Interviewer: The target is a YlbF family regulator from unclassified Spirochaetota.

Target sequence: MKDEINAIIEKAKELSSLIRNHDTAQQYRDCRELMRNDRKAQELYAKLVELGKELNAVADAGGTFETQPSSEHDLLQRELDRNPLVKDYIRCQKEYLELLKKVIDKIKNPSL

Starting antibody Fv: VH: EVKLQESGGGLVQPGGSLKLSCATSGFFKGNVGMYWVRQTPEKRLEWVAYIWFRESDEYYPDTVKGRFTISRDNAKNTLYLQMSRLKSEDTAMYYCARFQFRTMSLYWGQGTTVTVSS VL: DIVLTQSPSSLSASLGDTITITCHASQNFGDNSSWYQQKPGNIPKLLIYKASNLHTGVPSRFSGSGSGTGFTLTISSLQPEDIATYYCQQIEGYRITFGGGTKLEIK

Designer: All structures and binding outcomes here are computational predictions, and none has been measured.

Interviewer: Numbering each chain sequentially, does heavy F53S/light R95D make a worse binder than the starting design?

Designer: No, it is predicted to bind about the same, so the start remains the current lead. Heavy S53 hydrogen-bonds to target Q27, where the phenylalanine packed. Light D95 gives up the arginine's packing and backbone hydrogen bond with target R82, while heavy N31 gains a hydrogen bond to the backbone of target D23. The gains may offset the losses.

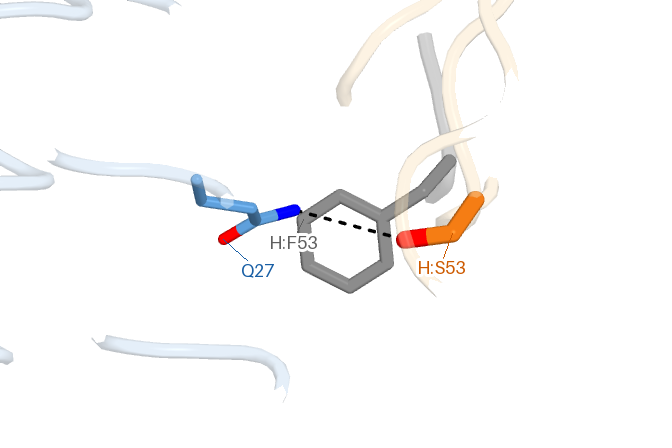
Heavy F53S beside target Q27, with the old side chain gray, the new one orange and target residues blue. Each close-up shows one of several predicted models, with close polar atoms joined by dashes; the description keeps to bonds found in a majority of the models.

Interviewer: After heavy W52F/light Q27D/light R95I, how well does it bind?

Designer: Probably about as well as before, so the lead stands. The smaller ring at heavy 52 keeps target C31 but loses Q27 and C92. Light D27 turns a hydrogen bond with target K40 into a salt bridge, light I95 lets go of target R82, and light K50 loses its salt bridge to target E33. Again, the arginine at light 95 looks dispensable.

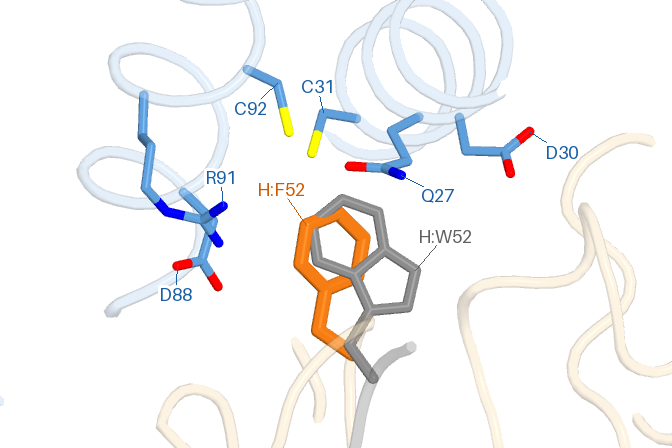
Heavy W52F with target Q27, D30, C31, D88, R91 and C92.

Interviewer: With heavy Y59K, would binding get stronger?

Designer: No, it is predicted to weaken, so we keep the tyrosine. Its ring packs on target P84 and its hydroxyl hydrogen-bonds to target D88. Lysine could in principle pair with that aspartate, but this design has no reliable pose. I suspect a flexible charged chain is a poor substitute for a flat ring against proline.

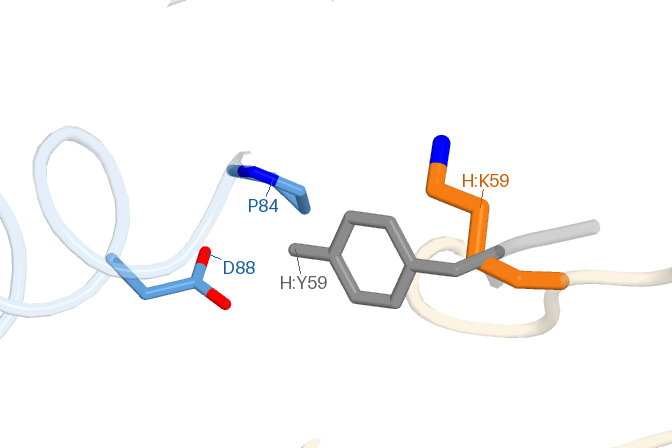
Heavy Y59K with target P84 and D88.

Interviewer: Suppose we introduce light G93Y/R95Y. What happens to binding?

Designer: Predicted binding decreases, and the pair is dropped. In the current lead, the backbone of light G93 hydrogen-bonds to target D38, and light R95 holds target R82. Two large rings might crowd this loop, but the model cannot place the antibody with confidence, and neither mutation can be blamed alone.

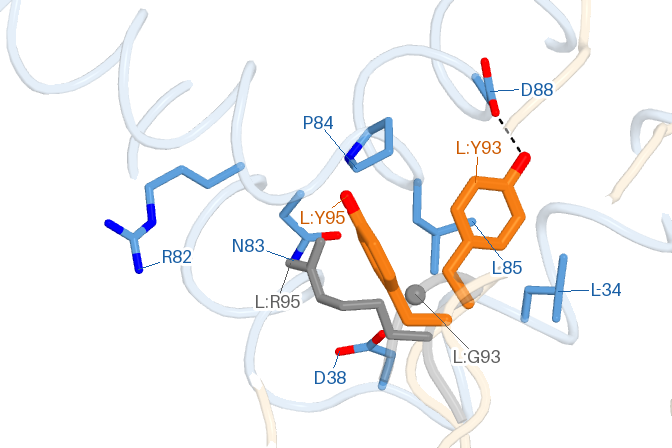
Light G93Y/R95Y with target L34, D38, R82, N83, P84, L85 and D88.

Interviewer: How does heavy F53N/R54P alter recognition of the target?

Designer: It worsens in the prediction, so the lead is unchanged. The pair removes the ring packed on target Q27 and the arginine that forms a salt bridge with target E95, albeit near the like-charged target R91. Proline also constrains the backbone and might distort heavy CDR-H2, though no dependable pose is available to show it.

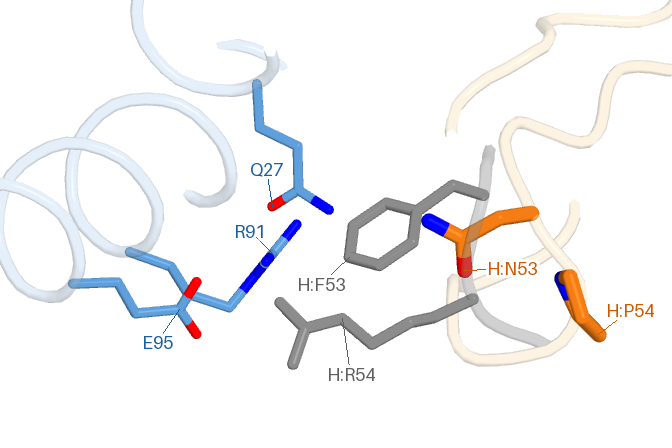
Heavy F53N/R54P with target Q27, R91 and E95.

Interviewer: Does light E92D bind worse than the current lead?

Designer: Yes, it is predicted to, and we leave it behind. The glutamate only grazes target D38, K40 and N83, and the aspartate design's placement is uncertain. Such faint contacts explain little, although holding the negative charge on a shorter side chain may be awkward near target D38.

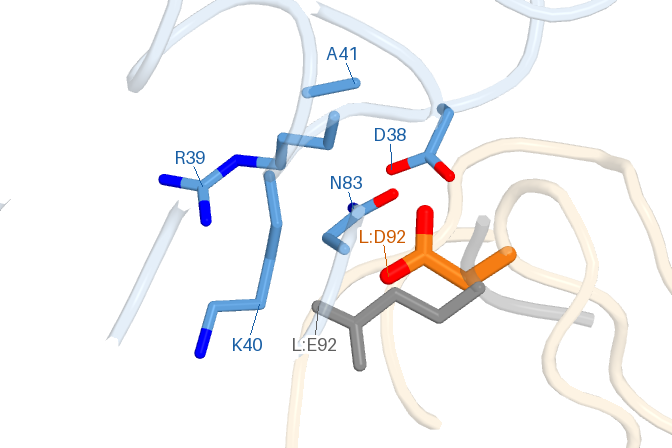
Light E92D, laid onto the earlier design's pose, with target D38, R39, K40, A41 and N83.

Interviewer: How well does it bind after light E92I/R95W?

Designer: Probably less well than before, so neither is kept. A branched hydrophobe replaces the glutamate beside a polar patch of the target, and tryptophan replaces the arginine on target R82. The new contacts cannot be trusted. Both designs with an aromatic at light 95 fare worse, but each carries another mutation.

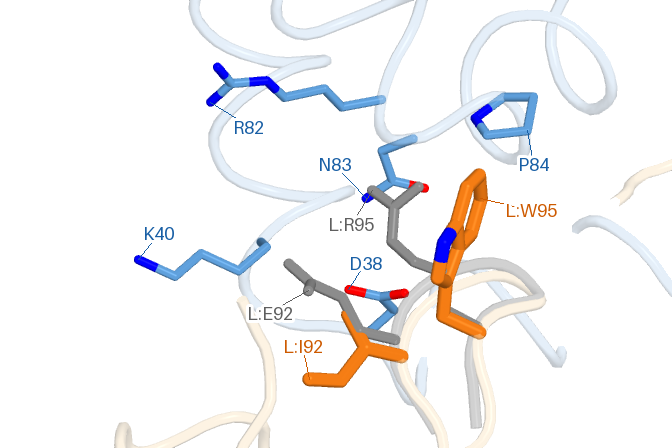
Light E92I/R95W with target D38, K40, R82, N83 and P84.

Interviewer: Would light G93S strengthen binding?

Designer: No, predicted binding stays about the same, and glycine remains. Serine preserves the backbone hydrogen bond to target D38 and adds one from its hydroxyl, but neighbouring light Y94 stops packing on target D88. A small side chain seems to fit here without any net benefit.

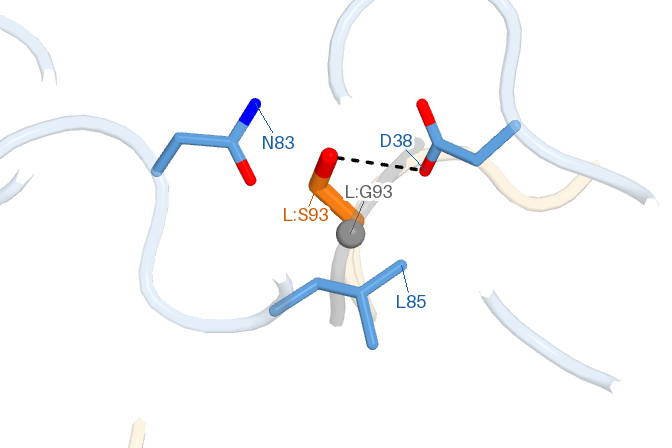
Light G93S with target D38, N83 and L85.

Interviewer: What happens to binding if we introduce heavy D57T?

Designer: It stays put in the prediction, as does the lead. The aspartate forms a salt bridge with target R91 but sits close to the negative target D88. Neutral threonine hydrogen-bonds to R91 instead. Giving up an attraction and a repulsion together plausibly comes out even.

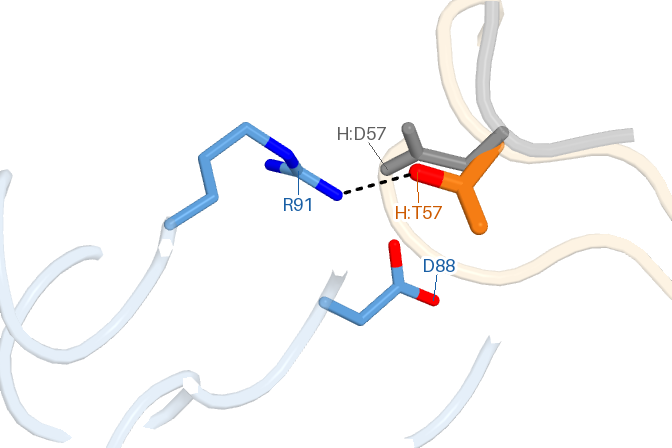
Heavy D57T with target D88 and R91.

Interviewer: How does light E92A change recognition?

Designer: Predicted recognition improves, and this becomes the current lead. Where glutamate brushed target D38, K40 and N83, alanine brushes only D38. It makes no new contact, so the benefit may come from removing a negative charge near that aspartate. This fits light E92D, which keeps the charge. The isoleucine design also removes it, but adds branching and light R95W.

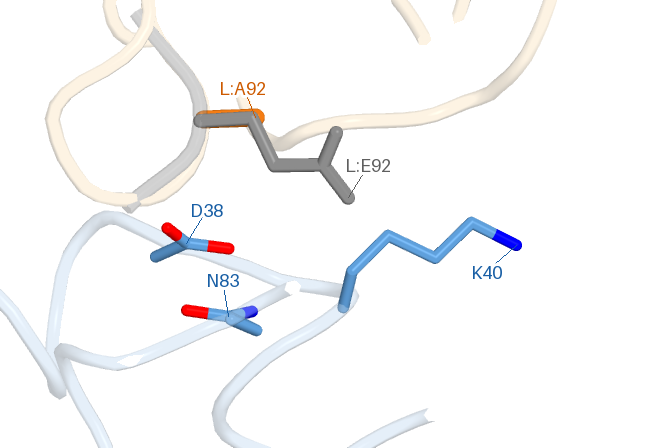
Light E92A with target D38, K40 and N83.

Interviewer: Is heavy Y59W/light F29Q a worse binder than this new lead?

Designer: Yes, it is expected to bind worse, and we discard it. Tryptophan is bulkier than heavy Y59, which lies on target P84, and lacks its hydroxyl for target D88. Light F29 packs on target K40 and makes a backbone-to-backbone hydrogen bond with target R39, and glutamine removes its ring. With the pose unresolved, either mutation could be responsible.

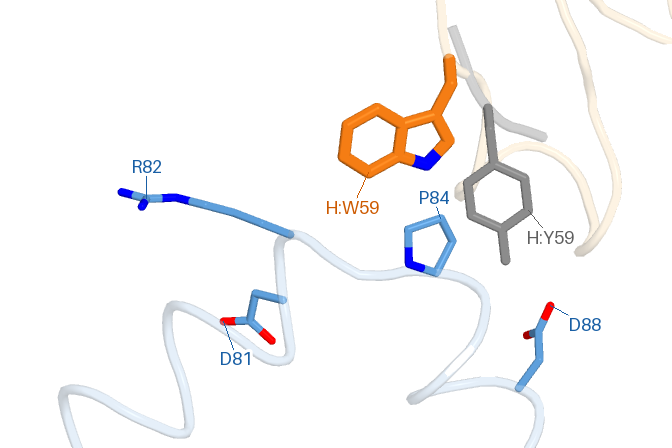
Heavy Y59W with target D81, R82, P84 and D88.

Interviewer: And after heavy R54N/Y59V/R102N, how well does it bind?

Designer: Probably far less well, so the lead holds. By now heavy R54 only skims target Q27, and heavy R102 only skims target E33. The firmer contacts belong to heavy Y59, with target P84 and D88, so shrinking it to valine is a natural suspect. But no convincing pose emerges, and removing two positive charges could matter too.

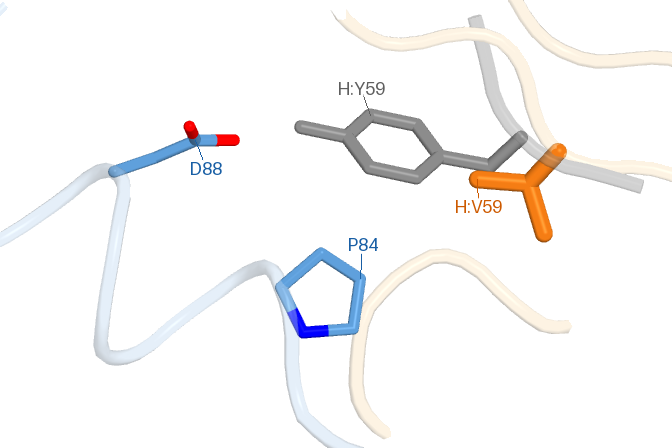
Heavy Y59V with target P84 and D88.

Interviewer: If it carried heavy G33L/light G30D/light A92Q, would binding get stronger?

Designer: Yes, it is predicted to strengthen, and all three enter the current lead. Light Q92 packs on target K40, offering reach without a negative charge. Light D30 grazes target R39, where glycine grazed N37 and R39, and heavy 33 has no stable target contact before or after.

Elsewhere, heavy W52 gains packing on target D30, light F29 loses its hold on target R39 and K40, and heavy Y59 loses its hydrogen bond to target D88. That bond therefore seems less important than the tyrosine's packing. No single mutation can take the credit.

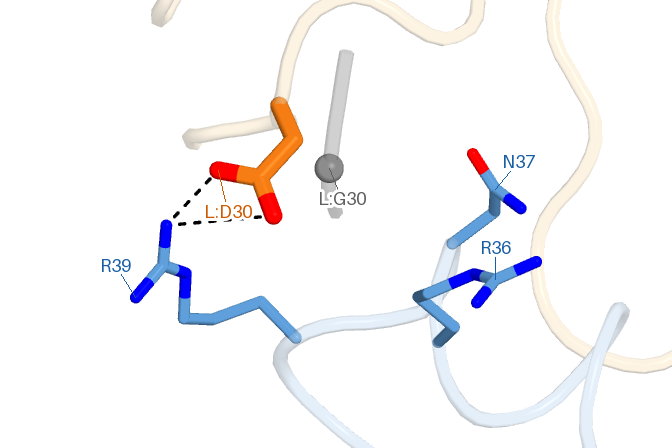
Light G30D with target R36, N37 and R39.

Interviewer: Say we introduce light D30T/I91Q. What happens to binding?

Designer: Predicted binding increases, and the pair is carried forward. Light T30 packs on target N37 in place of the aspartate's faint touch on R39, and a small neutral polar group may suit that amide. Light Q91, like the isoleucine, only brushes target L34 and N37. Heavy M104 shifts from target L34 and N37 to E33, and light K50 loses its salt bridge with E33. These contacts only partly explain the gain.

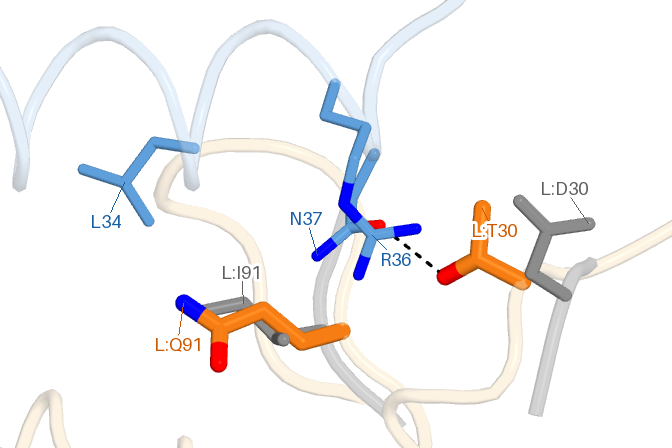
Light D30T/I91Q, with the old binder laid onto the new pose, beside target L34, R36 and N37.

Interviewer: How does heavy N31Y/light Q92Y/light G93T alter recognition?

Designer: It is predicted to become far worse, and the lead stays. The antibody adopts a different pose. Heavy 31 goes from grazing target Q27 to packing on D30, C31, L34 and D88, with a hydrogen bond to D88. Light Y92 packs on target K40, whereas the glutamine, in the current lead, only brushes N37 and D38. Light 93 moves from the fringes of target L34, N37, D38 and L85 to those of R82, N83 and P84.

The new tyrosine at heavy 31 occupies surface that heavy W52 and F53 use in the lead, so it may displace a better arrangement.

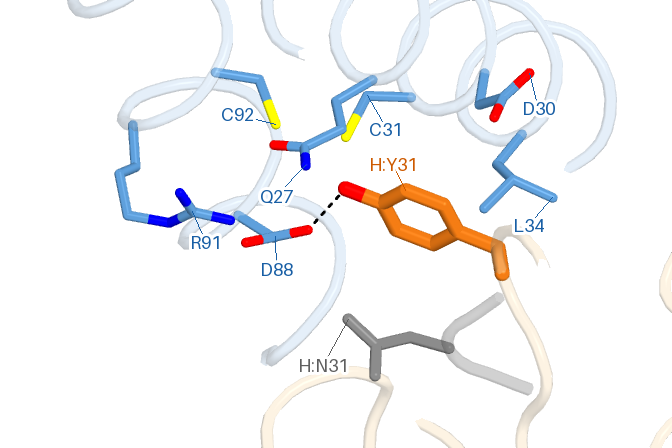
Heavy N31Y, with the old binder laid onto the new pose, beside target Q27, D30, C31, L34, D88, R91 and C92.

Interviewer: Which design is best overall?

Designer: The one carrying heavy G33L and light G30T/I91Q/E92Q. It is predicted to bind far better than the start, with moderate confidence in its interface.

Its sequence is: VH: EVKLQESGGGLVQPGGSLKLSCATSGFFKGNVLMYWVRQTPEKRLEWVAYIWFRESDEYYPDTVKGRFTISRDNAKNTLYLQMSRLKSEDTAMYYCARFQFRTMSLYWGQGTTVTVSS VL: DIVLTQSPSSLSASLGDTITITCHASQNFTDNSSWYQQKPGNIPKLLIYKASNLHTGVPSRFSGSGSGTGFTLTISSLQPEDIATYYCQQQQGYRITFGGGTKLEIK

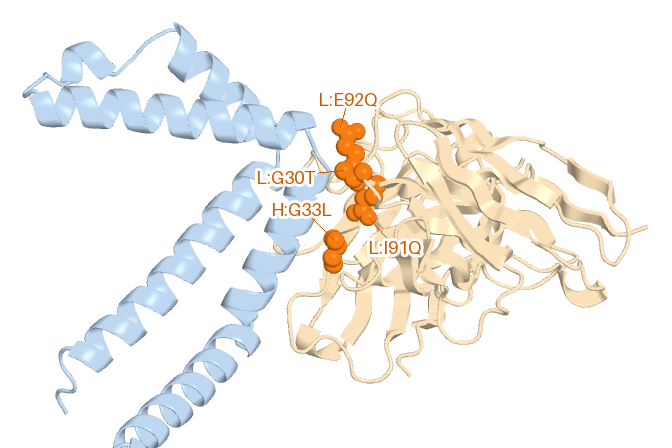
The final complex, with the target pale blue, the binder pale orange and side chains that differ from the start as orange spheres.

Interviewer: What does this target want from a binder?

Designer: The predictions favor aromatic rings spread across its helices. Heavy W52 and F101 cover target D30 and L34, with W52 also on C31. Heavy F53 packs on target Q27, C31, D88, R91 and C92, although heavy 52 and 53 tolerated smaller residues in early combinations. Heavy Y59 rests on target P84, and light Y94 packs on target L34, P84 and L85 while hydrogen-bonding to D88.

Around that core, they favor mostly modest polar side chains: light T30 and N32 against target N37, and acidic light D31 paired with target R36. Heavy M104 adds packing on target E33. Light 92 does best as neutral alanine or glutamine, and light 93 as glycine or serine.

They disfavor replacing heavy Y59 or keeping an acid at light 92. Less certainly, because those mutations came in groups, they also disfavor proline at heavy 54 and added bulk at heavy 31 or light 92, 93 and 95.